# Nanobody edits at the surface of a JAB1/MPN/MOV34 domain

A tryptophan set in an acidic loop was the most distinctive residue of the site on the target, a JAB1/MPN/MOV34 metalloenzyme domain-containing protein from bacterial candidate phyla. The binder was a 126-residue nanobody. All structures and outcomes described here were predicted by modelling, and none was checked by experiment.

Target sequence: MGSLRIAADLLAAMRAHGEETFPDECCGALLREAGGSLSLRRWTNIQNQLHRDDPEKHPRNARTAYYIDPKELLAVTRELDEAGGAIAALYHSHPDHAAYFSAEDRARAVIEDWDEPIYPDAAYIVLSVMGGEARDIKAFVWDDDAREFVEQDVEADQ

Starting nanobody: QVQLVESGGGLVQAGGSLRLSCAVSGRTRSTILMGWFRQAPGKEREFVATISDPRGNTLYADSVKGRFTISRDTAKNMVFLQMNSLKIEDTALYYCAVIEGLYGMSVSDPEAYHYWGQGTQVTVSS

Modelled complex:
């Protein structure tokens, strides 16, 4: 059984992000710098815009779904390329729901054509925000043998 | 920054073969899907084939399946498209493209690809 160790101030920032966007889902990342330290990057959830612009293609709004702004994702990818870092985790919140890895979450985390993870070395972190207050945080990582995301404990670092 | 340079295009008779090459420079650890697209005059850019790194998974458009083979040489940062049994309808400008970060898109969607080469012309004659 594995666990994911995250600095307490990063966990607090993640919780703050989820509370700030409630009742909408937040999304963001933990970035690993070249030296091994982690930093948090908030991303814009553009799901409400997509829902307004094309509700047939995007029937869910930001209360029940998230969509990472593609420009922000690309910018982070380019930043990490130049600095020699990586995405260590992707996080989002579940307003008024438990911290679990849903079928929809899994569908967005894999390349459907091959049923393979988009970010095989990253954790997916789900934050529960109940009534505007951050609660449980859980992490899910790809297990190549099981071909599934398996839950891991999230532990605060000193 | 990722840069892509295609080569190997040319004029070939129907039924013949060509091998396209794409030299990929400046790739990152996030640059893990490499593909080929093509565009015939007056048509939309269409998916041909893609290959993942490091696992080597492949996907082909139905129109080329069984005739085209995508491959890579990771040590040389090269991706290849072997085109056999060429048909007149394969005439197009062939582009190499790379995905850097993917969310909410299919690997056959040209909008998923962030870096593109300038293309190499393949012309198939009767």

Numbering ran sequentially along each chain rather than following an antibody scheme. Each candidate was made from the best design so far, called the parent sequence, and compared with it. All edits were in the binder.

In the starting model, binder L33, T50, S52, N57 and L59 surrounded the target's tryptophan, W114, while binder R55 formed salt bridges with target E116 and D144. In CDR3, L102 lay against target I111 and I118, and Y103 against target Y66, Y67, I68 and R108.

## The binder loops near target I118 and Y119

Owing to I32L in CDR1 and S106I in CDR3, the modelled complex weakened. Binder residue 32 only grazed target I118 as either isomer. At position 106, isoleucine replaced a small polar side chain near target D113 and also brushed E112. An acidic surface may have suited it poorly, but such faint contacts offered little explanation.

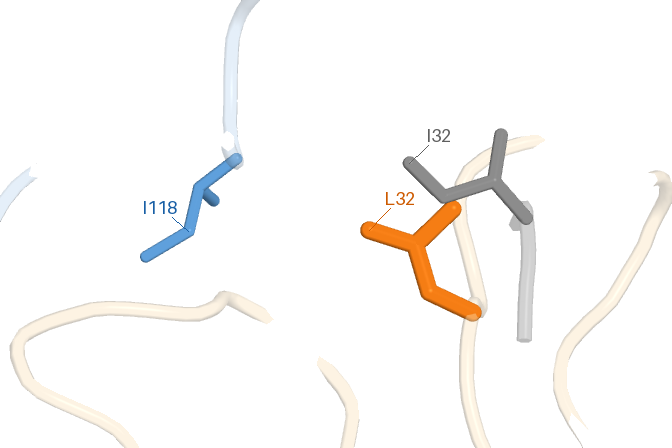
I32L is shown beside target I118, with the old side chain in gray, the new one in orange and target residues in blue. The close-ups each come from a single predicted structure, whose polar contacts are dashed; a bond that most other predictions lack is treated as absent in the text.

The candidate carrying L59Y, G101R and S106T showed impaired predicted binding. In CDR2, tyrosine 59 kept leucine's contact with target W114 but not with D113. In CDR3, arginine 101 rested on target P70 and L73, where glycine had made only glancing contact, and threonine 106 remained peripheral. Binder L102 lost its backbone hydrogen bond to target Y119, and binder H114 left target L74.

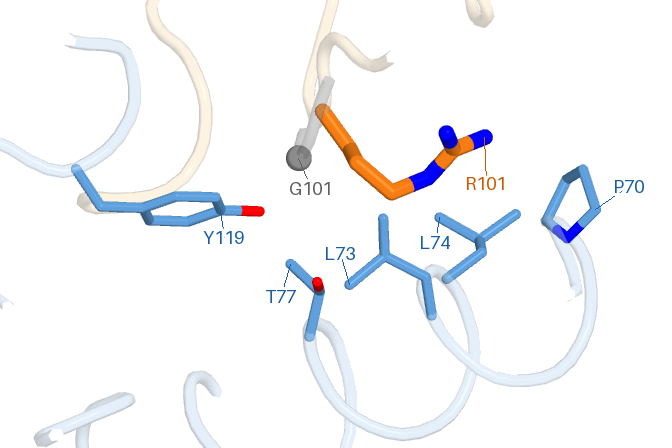
G101R is shown with target P70, L73, L74, T77 and Y119.

For the L59F and G101R candidate, the interface was predicted to bind worse. Phenylalanine 59 likewise touched target W114 without D113, while arginine 101 now lay on target Y119. Despite new hydrogen bonds elsewhere, binder L102 and H114 lost the same contacts as before. Arginine may have been too bulky here, although both candidates containing it also had an aromatic residue at 59.

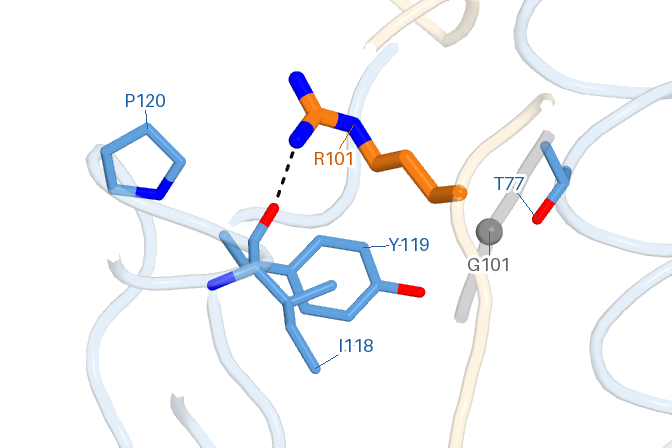
G101R is shown with target T77, I118, Y119 and P120.

## CDR3 between the target's helices and loops

G104A in CDR3 was expected to lower affinity for the target. Glycine had skimmed target Y67, whereas alanine sat loosely near target A107, R108, I111 and I118. Binder V107 gained contact with target D113, but binder H114 lost L74. Glycine permits backbone angles that alanine disfavors, so the loop may have needed that freedom.

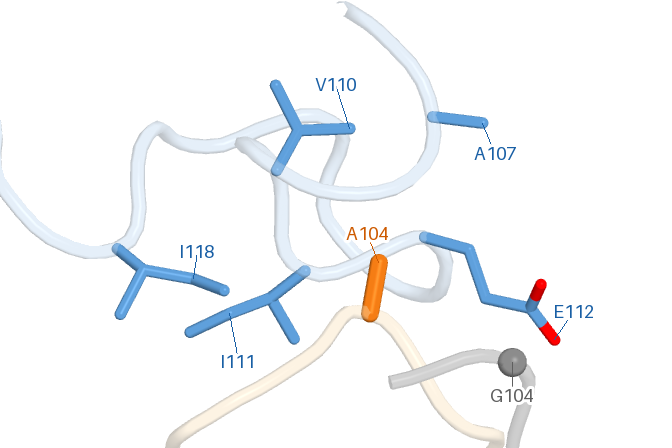
G104A is shown with target A107, V110, I111, E112 and I118, with the old binder laid onto the new pose.

The candidate with E100V and G101S performed far better than the parent sequence in the predictions. Both CDR3 positions had made only marginal contact with a target helix. Valine 100 now packed against target T77, and serine 101 against L73 and T77. In CDR1, binder S30 gained a hydrogen bond to target D81, although binder L102 lost its bond to Y119. Compact, uncharged side chains plausibly fitted this helix, and removing glutamate may have eased repulsion from target D81. The two edits were not separated, and both were carried forward.

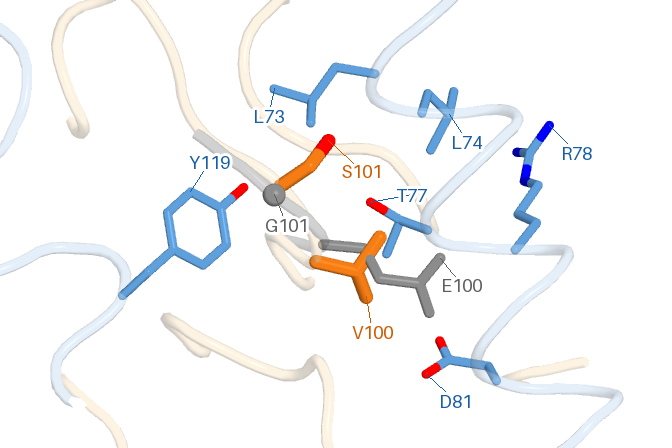
E100V and G101S are shown with target L73, L74, T77, R78, D81 and Y119.

With V107W in CDR3, the predicted complex weakened. Valine had lightly touched target I111 and D113, whereas tryptophan lay against D113 and hydrogen-bonded to it. However, binder R55 lost its salt bridge with target E116. The large ring may have unsettled neighboring contacts by more than its new bond repaid.

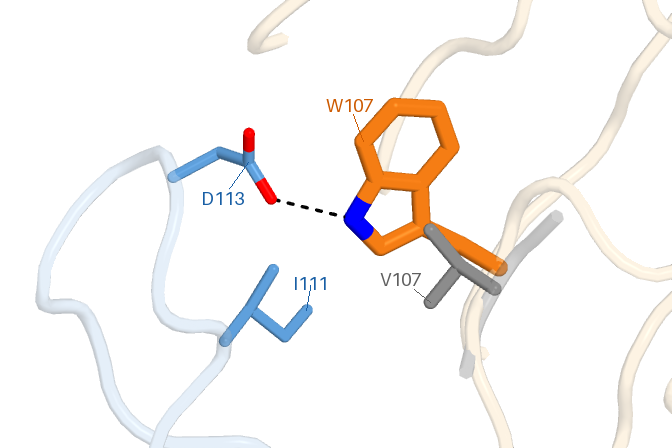
V107W is shown with target I111 and D113.

## Around target W114 and R78

In the R55H and Y115M candidate, predicted binding was severely impaired. In CDR2, histidine 55 hydrogen-bonded to target E116 but gave up arginine's salt bridges with E116 and D144. At the end of CDR3, methionine 115 could not reproduce tyrosine's hydrogen bond to target R78. Either loss could have contributed.

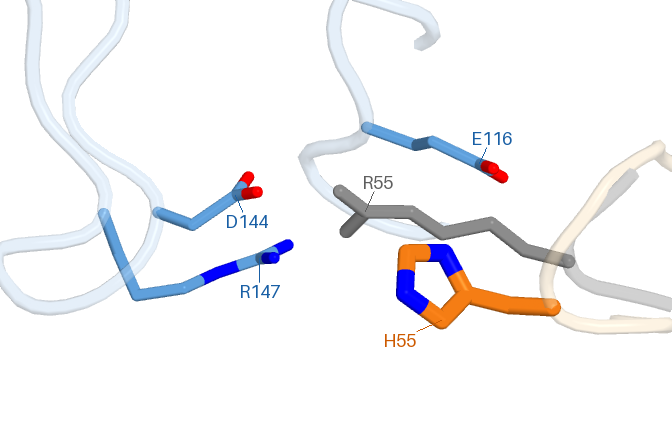
R55H is shown with target E116, D144 and R147.

For the L33K and Y115G candidate, the modelled interface bound far worse. In CDR1, lysine 33 still lay against target W114, but brought a charge to a contact that leucine had kept nonpolar. Glycine 115 had no stable target contact, so the bond to target R78 was again absent. Binder S30 and Y103 also lost hydrogen bonds to target D81 and R108, respectively.

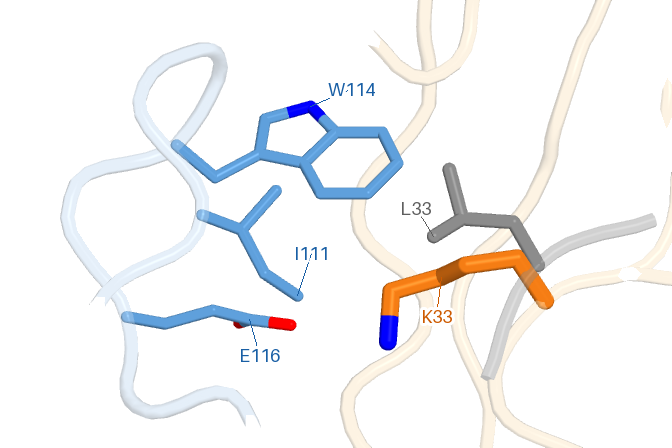
L33K is shown with target I111, W114 and E116.

L59V in the binder was expected to reduce affinity. Valine packed against target D113 and W114, which leucine only brushed in this parent sequence, while binder Q1 lost a hydrogen bond to target E82. The local contacts did not account for the decline.

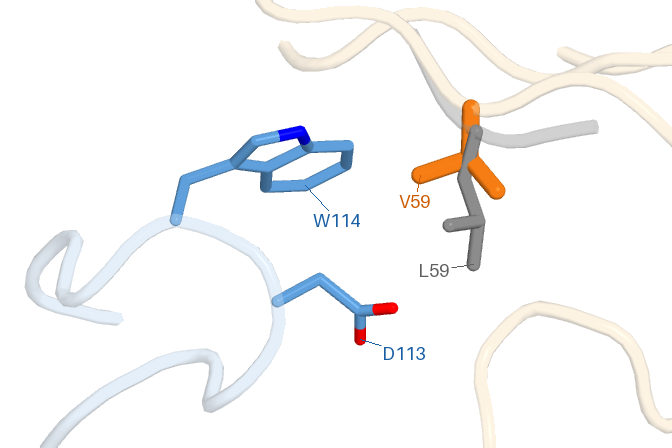
L59V is shown with target D113 and W114.

## The target's helical face and neighboring loops

The candidate with V100D, S101L and Y103M fared far worse than the parent sequence in the predictions. Aspartate 100 stayed on target T77 but placed a negative charge near D81. Leucine 101 kept target L73 and exchanged T77 for Y119. Methionine 103 retained tyrosine's packing partners without its hydrogen bonds. The binder shifted and lost CDR1 hydrogen bonds, possibly through combined charge repulsion and altered shape.

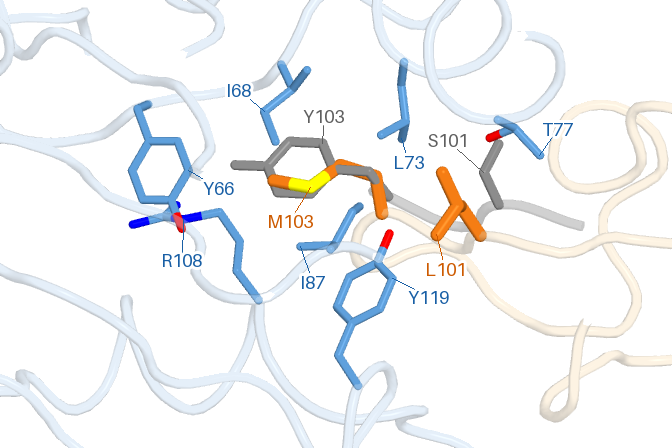
Y103M and S101L are shown with target Y66, I68, L73, T77, I87, R108 and Y119.

Owing to Y103F, the modelled complex strengthened. Phenylalanine kept the contacts with target Y66, Y67, I68 and R108 while giving up tyrosine's hydrogen bonds to R108 and the Y66 backbone. Binder L102 regained its backbone bond to target Y119. This suggested that the ring's packing mattered more than the hydroxyl, which is costly to strip of water. The edit entered the parent sequence.

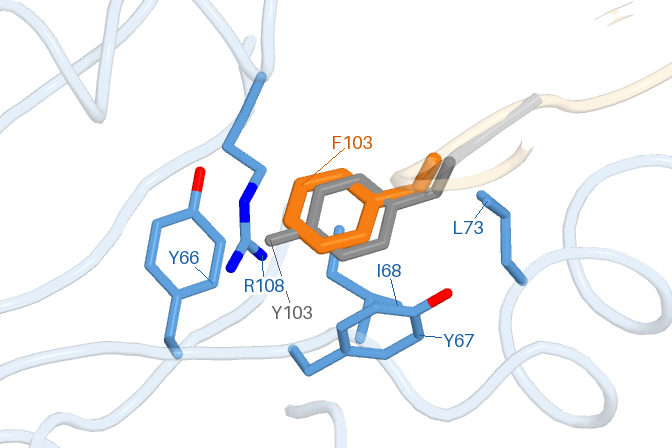
Y103F is shown with target Y66, Y67, I68, L73 and R108.

The L59D and V100A candidate was greatly impaired in predicted binding. Aspartate 59 lost leucine's packing on target D113 and W114 and set its charge close to that of D113. Alanine 100 barely reached target L74 and T77. Both edits removed nonpolar contact, and repulsion probably added to the cost.

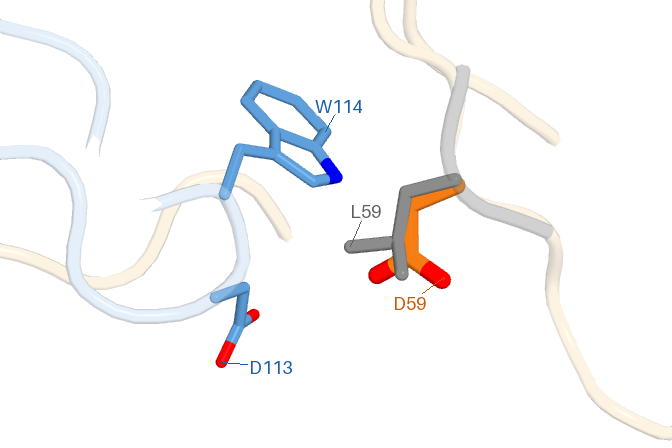
L59D is shown with target D113 and W114.

For the candidate with R29L, S101D and Y115W, the interface was predicted to bind much worse. In CDR1, leucine 29 lost arginine's hydrogen bond to the backbone of target D81 and its contact with G84. Aspartate 101 lost target T77 and left a charge against nonpolar L73. Tryptophan 115 lay on target L74 instead of bonding to R78. The binding pose moved, and no single edit could be held responsible.

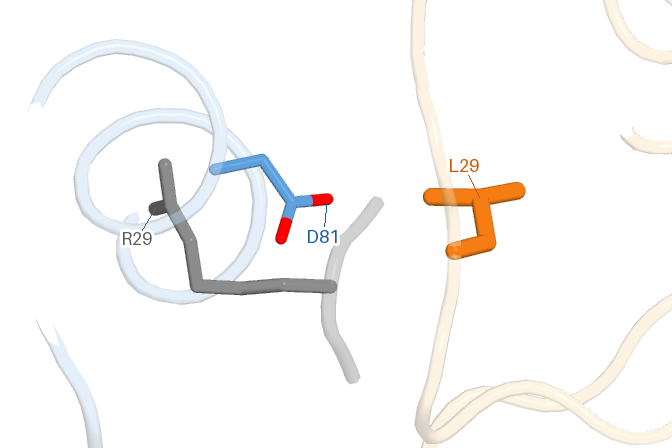
R29L is shown with target D81, with the old binder laid onto the new pose.

## CDR2 and the target's acidic loops

N57S in CDR2 was expected to leave affinity about the same. Serine kept asparagine's contact with target W114 and formed a hydrogen bond to E116, while binder R55 lost its salt bridge to that glutamate. These changes may have offset each other, and the parent sequence was retained.

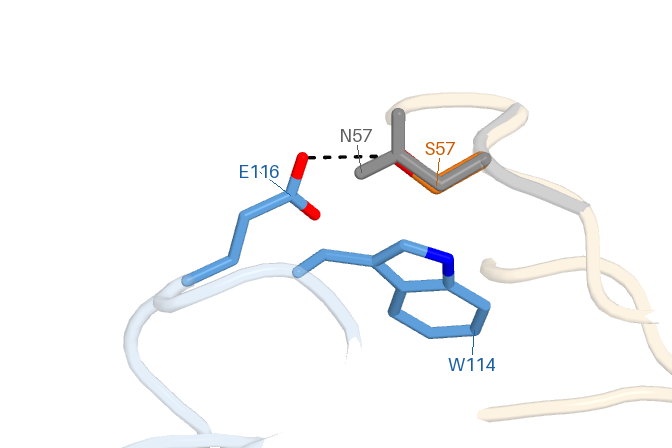
N57S is shown with target W114 and E116.

The candidate with P54R, V107I and H114N performed better than the parent sequence in the predictions. Proline 54 had made no lasting contact, whereas arginine lay on target P120 and formed a salt bridge with D121. Isoleucine 107 packed against target I111 and W114, improving on valine's slight contacts. Asparagine 114 kept histidine's contact with target L74. The new charge pair and added nonpolar contact were both plausible causes, though neither was isolated. All three edits were carried forward.

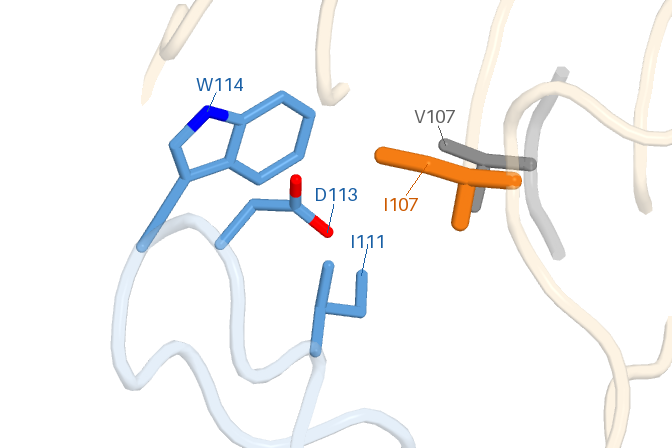
V107I is shown with target I111, D113 and W114.

With S52E, R55N and N57D, the predicted complex stayed about as strong as before. Binder residues 52 and 57 remained against target W114 but traded hydrogen bonds to E116 for nearby like charges. Asparagine 55 hydrogen-bonded to target E116 and lost arginine's salt bridge with D144. The contacts did not explain why these apparently unfavorable changes were tolerated. The edits were not adopted.

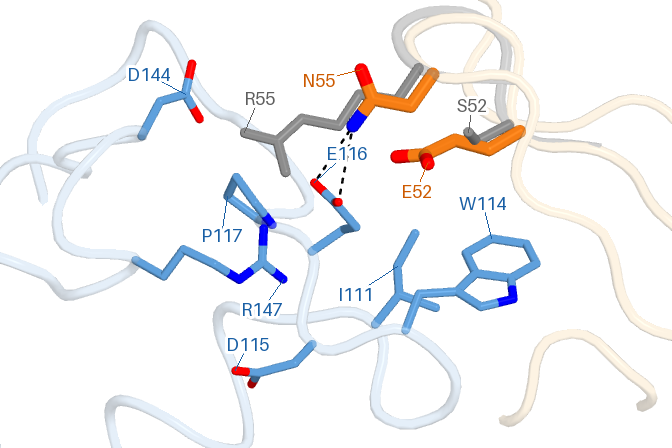
R55N and S52E are shown with target I111, W114, D115, E116, P117, D144 and R147.

## The interface as a whole

The best design carried P54R, E100V, G101S, Y103F, V107I and H114N. It was predicted to bind far better than the starting nanobody, and its interface was modelled with confidence.

Best design: QVQLVESGGGLVQAGGSLRLSCAVSGRTRSTILMGWFRQAPGKEREFVATISDRRGNTLYADSVKGRFTISRDTAKNMVFLQMNSLKIEDTALYYCAVIVSLFGMSISDPEAYNYWGQGTQVTVSS

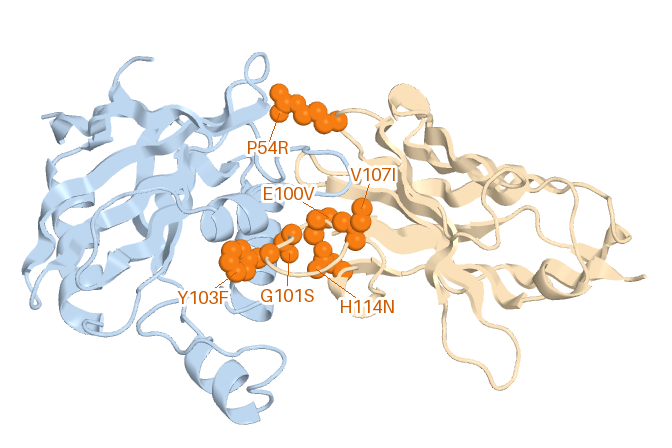
The whole final complex is shown with the target in pale blue, the binder in pale orange and the side chains that differ from the start as orange spheres.

The predictions favored a CDR3 with compact, uncharged residues at 100 and 101 against target L73 and T77, phenylalanine at 103 against target Y66, Y67, I68 and R108, and glycine at 104. Binder L102 linked this segment to target I118 and Y119. Around target W114, they favored aliphatic side chains, namely leucine at binder positions 33 and 59 and isoleucine at 107. Arginine at binder position 54 complemented target D121, while positions 52, 55 and 57 tolerated a combined polar and acidic replacement. Binder Y115, bonded to target R78, appeared worth keeping, since every candidate replacing it fared far worse, although always alongside other edits.

As single edits, alanine at 104, tryptophan at 107 and valine at 59 were disfavored. On the evidence of combined edits, the predictions also argued against acidic residues at 59, 100 or 101, bulky residues at 101, aromatic residues at 59 and lysine at 33.